Side-chain changes in a minibinder against 5-hydroxyisourate hydrolase

The target is 5-hydroxyisourate hydrolase from Protostomia.

Target sequence: MAQGSPLTTHILDTARGCPARNVPISLYRRQNDGWHLLANGATNNDGRCPGLLTQQQFTQGTYKLYFDTGAYYNMLDEKGFFPYVEVVFVINEPNQHYHVPLLLSPYSYSTYRGS

Starting binder: SKIDAFLDNLFETKLKPAIDALRVKKGKAAEKQVAKINKMTQGNVEKFLQKLLGLDFEMTRISAFPEDLTVAALKKDLLNNVRGLAAQIAKDNQ

Here is the predicted structure of the unmutated complex.
Amino acid sequence: MAQGSPLTTHILDTARGCPARNVPISLYRRQNDGWHLLANGATNNDGRCPGLLTQQQFTQGTYKLYFDTGAYYNMLDEKGFFPYVEVVFVINEPNQHYHVPLLLSPYSYSTYRGS
Amino acid sequence: SKIDAFLDNLFETKLKPAIDALRVKKGKAAEKQVAKINKMTQGNVEKFLQKLLGLDFEMTRISAFPEDLTVAALKKDLLNNVRGLAAQIAKDNQ
């Protein structure tokens, strides 16, 4: 569950079978003039990025998580097909908790929203 | 394993023929075939995992199909991703 953050993510490197650490992440909210940056961070050793934003910052709207998967594979001296991955989603009830993970491999990715 | 058996069957009956068909396409026809393969893969994997795990969830999945990779390599990539996905969904709902 969220550790004080209403929006969390988790990146798993499915080819290596481990968390994807040191992946740069950017979080945006859509504004009239495009995407407004709310937070930057990088995944920790657990493949998580706690504290992306506070509840006060989290309002109704369209959000985008940007995952710099190219930087990740470059640090590993490995090739991946996706130079980055973006996940766009809509928040209608910002007082709920949301988990948006990324399951990553060199040629594919998955994300899910569980019940 | 059940995941291995599911993916072997999905590849043999649906994905391998669709990927083979992709390899002889160009331009917009190839883009359309990629979209078809991705939609089919997502639907089948989602339904299988919902049943396997006894959980109701939605997923999004994208796979790339580079010309220089074999169907076998793409199958291995998908298998690793689906195994990881299943494990993480189960863990997140414990």

All structures and binding effects described here are computed, and none has been measured.

With N80L, N81F and I89F, the binder is predicted to hold the target far less tightly. All three lie in its third helix. N81 hydrogen-bonds to target S110 and the backbone of L103, which phenylalanine can only lean against, and binder D77 loses two backbone partners. These lost bonds probably matter, although L80 also slips from target A15. F89 still meets target Y112.

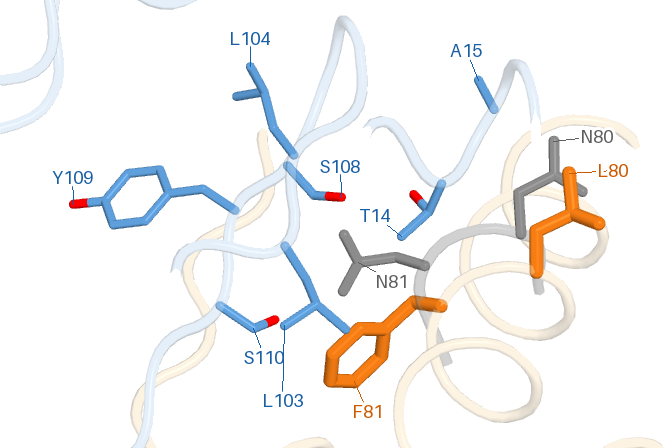
N81F and N80L near target T14, A15, L103 and S110, with old side chains gray, new ones orange and target residues blue. Throughout, dashed lines are the polar contacts of just the one model drawn; the discussion ignores those that don't recur across predictions.

For predicted binding, V24T, E58D and D92E together are beneficial. The longer E92 keeps its hydrogen bond to target Y112 and now also rests against it, a plausible source of the gain. T24 makes no steady contact, and D58, in the binder's strand, loses a backbone bond to target R113 in this model. Binder S63 and N81 gain contacts with target S108. This variant becomes the current lead.

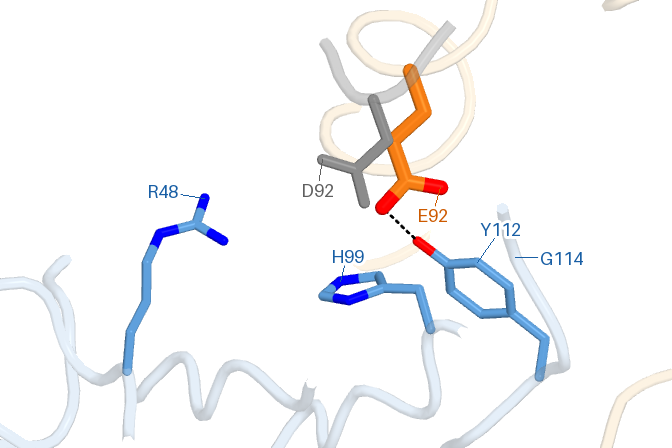
D92E with target R48, H99, Y112 and G114.

Benchmarked against the current lead, the Q42K and I62K variant ranks far lower for predicted binding and cannot be placed reliably on the target. Position 42, in the second helix, has no steady contact to lose. The strand residue I62 nestles against target F82 and Y109, so a charge among these rings is the likelier cause.

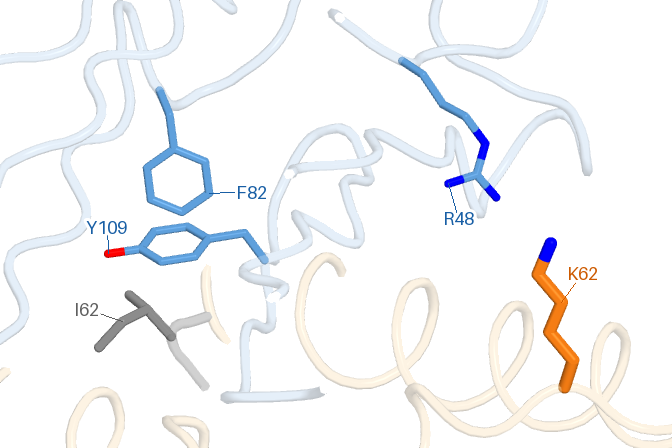
I62K overlaid on the earlier pose, with target F82 and Y109.

T60A, N80S and E92K bring a probable severe impairment, with no dependable model of the complex. Binder T60 pairs with target T111 through its backbone, and alanine favors strands less. Serine shortens the side chain touching target A15, while lysine reverses the charge beside target Y112. Any of these could contribute.

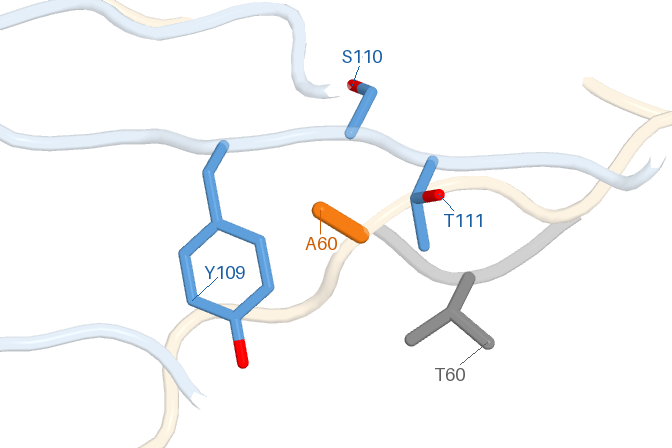
T60A overlaid on the earlier pose, with target Y109, S110 and T111.

In the I62T, P66L and L69I variant, the modelled association is much weaker than in the current lead, and its geometry is uncertain. Threonine offers target F82 and Y109 less nonpolar surface than isoleucine does. The other changes may reshape the binder loop that lies against target Y107.

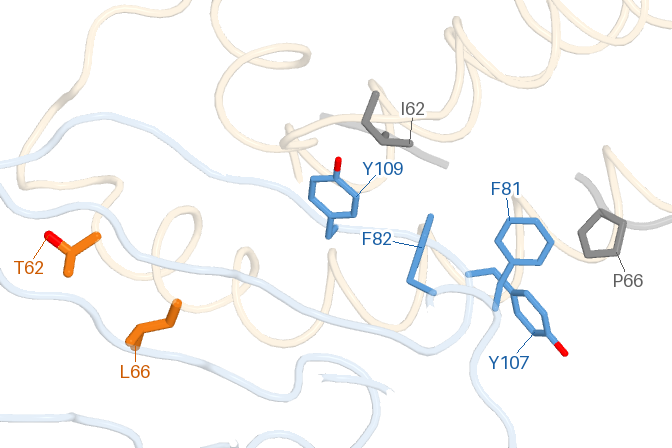
I62T and P66L overlaid on the earlier pose, with target F81, F82, Y107 and Y109.

With P66I and L85F, the binder is expected to bind far less tightly, and no trustworthy arrangement emerges. In the third helix, L85 fits among target L103, S110 and Y112, where a phenyl ring may be too bulky. Losing proline could also loosen the loop at target Y107.

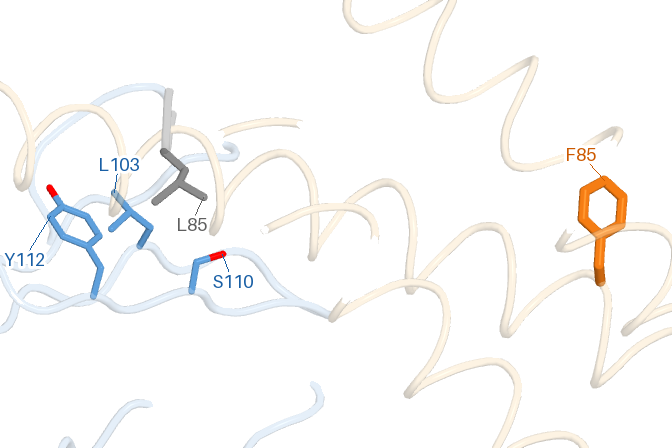
L85F overlaid on the earlier pose, with target L103, S110 and Y112.

The pairing of R61Y and Q88L is computed to be detrimental. In the strand, tyrosine trades arginine's hydrogen bond to target S110 for contact with S108. In the helix, L88 leaves target L12 for P101, L103 and Y112. Binder S63 and N81 lose hydrogen bonds, which may outweigh the added nonpolar contact.

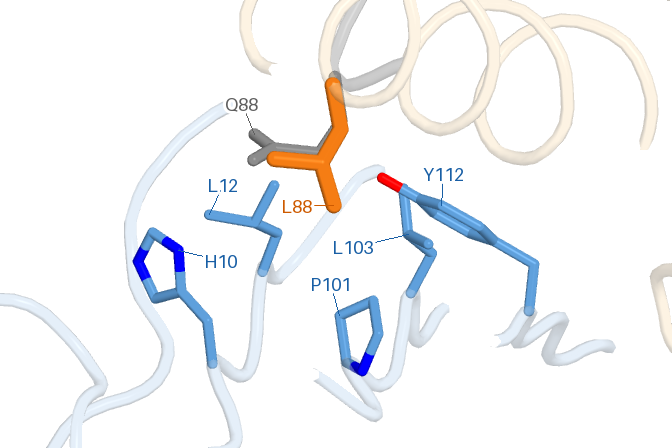
Q88L with target H10, L12, P101, L103 and Y112.

Set against the current lead, the S63T, P66Q and D77E variant ranks far lower in predicted binding, without a credible docked structure. From the third helix, D77 hydrogen-bonds to target S105, S108 and the backbone of Y107 and S108. An extra methylene could misplace this network, although the binder's S63 bond to target S108 and P66 contact with target Y107 are also at stake.

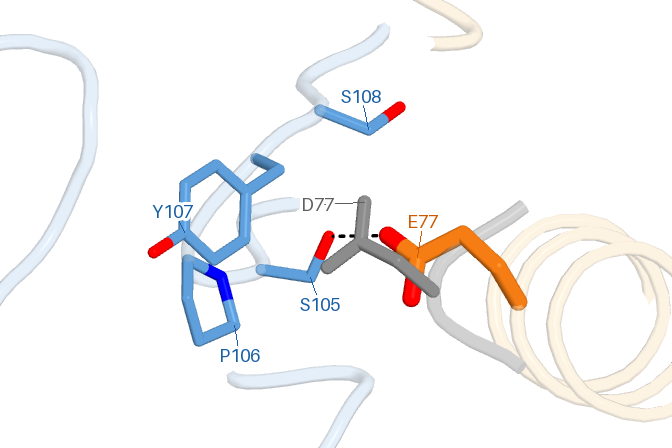
D77E with target S105, P106, Y107 and S108.

R61I with Q88N is a probable improvement. Isoleucine, whose branched side chain suits a strand, lies against target S110 in place of arginine's hydrogen bond. The shorter N88 keeps contact with target L12 and adds a hydrogen bond to Y112. Binder D77 and N81 each gain a bond involving backbone, though N81 loses one to target T14. Both changes pass into the current lead.

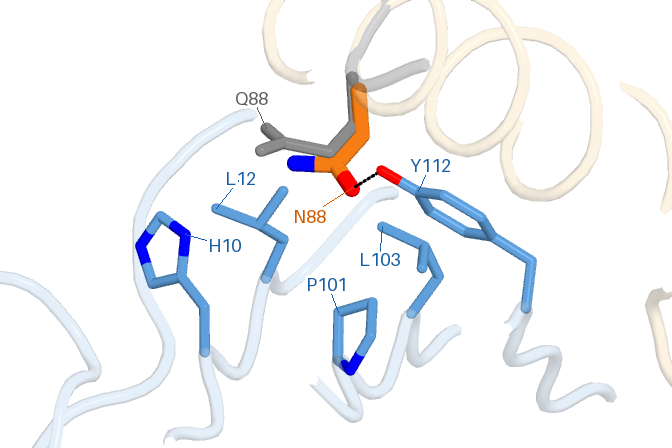
Q88N with target H10, L12, P101, L103 and Y112.

In the Q50K, N80D and N88Q variant, predicted binding is about as strong as in the current lead, which is retained. Position 50 makes no steady contact, and D80 only grazes target T14 and A15. Q88 touches target L12 and Y112 without the hydrogen bond, suggesting that this bond is dispensable.

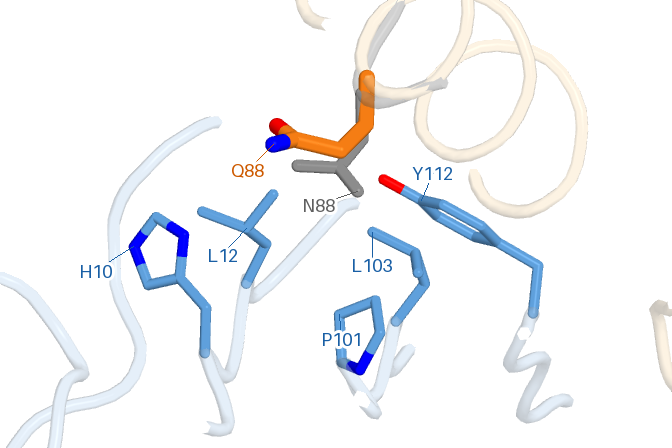
N88Q with target H10, L12, P101, L103 and Y112.

With I62L, D77Y and N80D, the binder appears in the prediction to bind far less tightly, and its position is unresolved. Since N80D was tolerated in the previous variant, suspicion falls on the others. Tyrosine is unlikely to reproduce aspartate's compact bonding around target S105 and S108, and leucine may fit target F82 and Y109 differently.

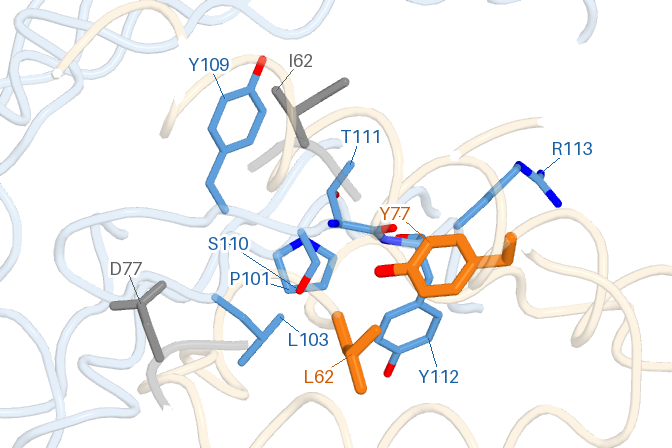
D77Y and I62L overlaid on the earlier pose, with target L103, Y109, S110 and Y112.

For modelled binding, L69I, N81Q and N88P are detrimental. I69 still meets target Y107, and Q81 extends its hydrogen bonding to target T14. However, P88 gives up target L12 and Y112 and may distort the helix. Binder D77 also loses its hydrogen bonds to target S105, and I62 parts from target F82, so a richer network at one position apparently fails to compensate.

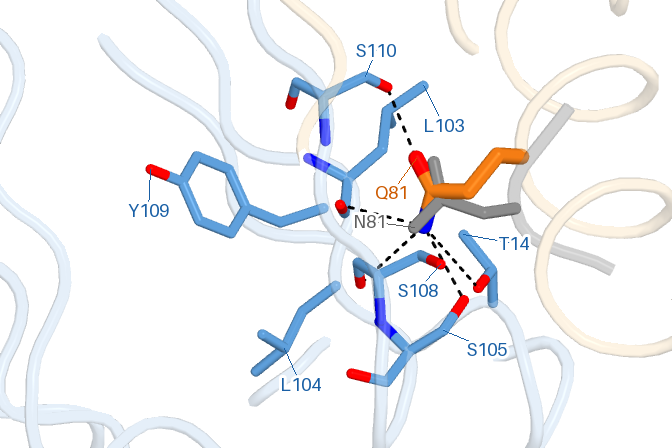
N81Q with target T14, L103, S105, S108 and S110.

Compared with the current lead, the D77H, N88I and I89Y variant ranks far lower for computed binding. H77 rests on target P106 and Y107 but makes none of aspartate's hydrogen bonds, probably the main cost. I88 keeps target L12 while losing the bond to Y112, which binder Y89 still touches.

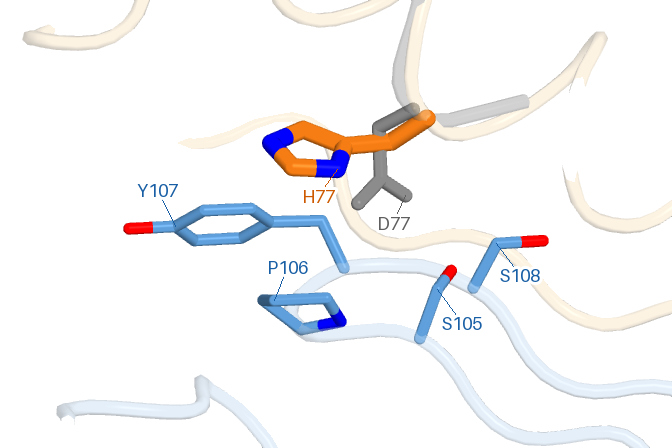
D77H with target S105, P106, Y107 and S108.

I61T, D77N and N81T amount to a probable major impairment, leaving the binding mode undefined. Two polar anchors change at once: position 77 loses its charge, and threonine at 81 may fall short of target L103, S105 and S110. Position 61 also offers target S110 less nonpolar surface.

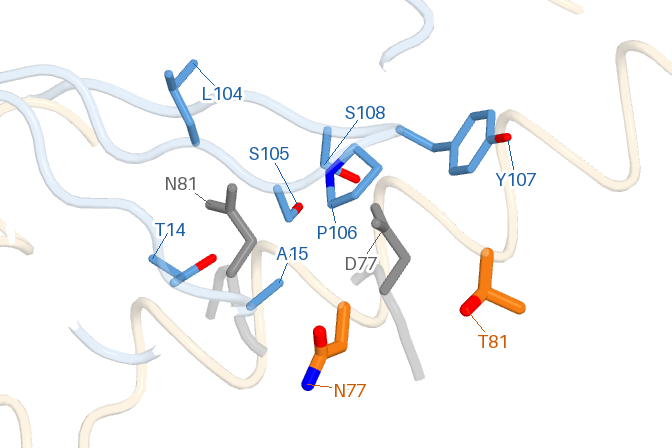
N81T and D77N overlaid on the earlier pose, with target T14, S105, Y107 and S108.

In the A64Q, G84R and L85Q variant, the expected association is far weaker than in the current lead, and no convincing complex forms. Binder A64, in the loop, touches target F81, while G84, in the helix, skims target T14 and L103. Long side chains may crowd both sites, and Q85 puts a polar group where leucine met target L103 and Y112.

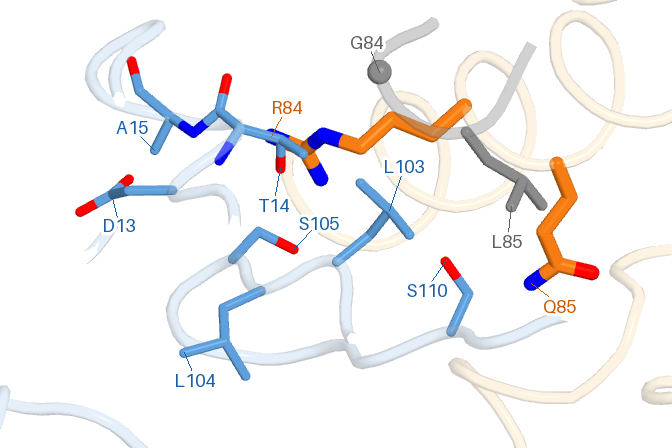
L85Q and G84R overlaid on the earlier pose, with target T14, A15, L103 and S110.

With S63N and N93E, the binder is predicted to bind less tightly. N63 preserves the hydrogen bond to target S108, E93 at the helix end gains contact with target Y112 and G114, and binder E92 forms a salt bridge with target R48. Binder D77 loses a backbone bond to target S105, but the contacts do not clearly explain the decline.

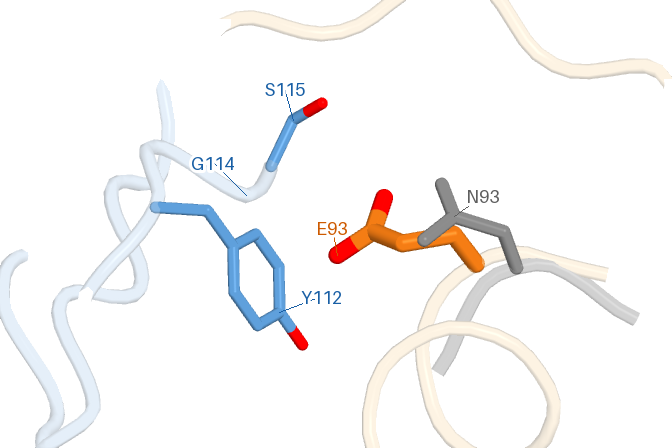
N93E with target Y112, G114 and S115.

For predicted binding, A64I with N81S is strongly detrimental. I64 keeps its backbone bond to target Y107 and reaches target F82, which binder I62 no longer touches. The short S81 makes none of asparagine's hydrogen bonds to target L103, S105, S108 and S110, a likely source of the loss.

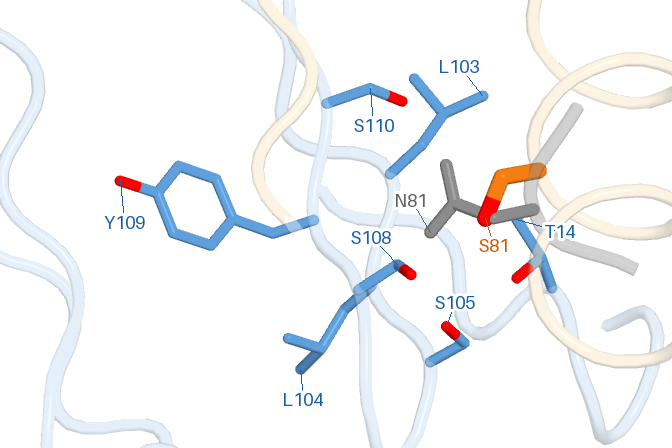
N81S with target T14, L103, S105, S108 and S110.

The best design overall carries V24T, E58D, R61I, Q88N and D92E, and is predicted to bind far better than the starting binder. Its interface is modelled with confidence, with the backbone bond from D58 to target R113 present, although E92 is not among its main contacts.

Final binder: SKIDAFLDNLFETKLKPAIDALRTKKGKAAEKQVAKINKMTQGNVEKFLQKLLGLDFDMTIISAFPEDLTVAALKKDLLNNVRGLAANIAKENQ

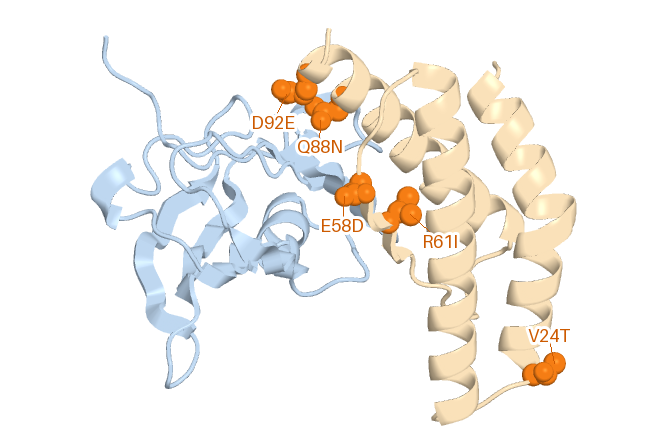
The final complex, with the target pale blue, the binder pale orange and side chains that differ from the start as orange spheres.

The predictions favor a binder whose residues 58, 60, 62 and 64 pair through their backbones with target R113, T111, Y109 and Y107. Along this stretch they favor isoleucine at 61 and 62, the latter against target F82 and Y109, and small residues at 63 and 64, followed by P66 and L69 against target Y107. In the helix, they favor D77 and N81 for hydrogen bonding to the target's 103–110 segment, L85 against target L103 and Y112, and an amide at 88 beside target L12. Binder M59 and I89 also cover target Y112, and glutamate is favored at 92.

The changes to avoid are a charged or polar residue at 62, any replacement that disturbs the bonds of D77 or N81, a bulky or polar residue at 85, and proline at 88. Because every variant combines several changes, these preferences remain inferences about individual positions.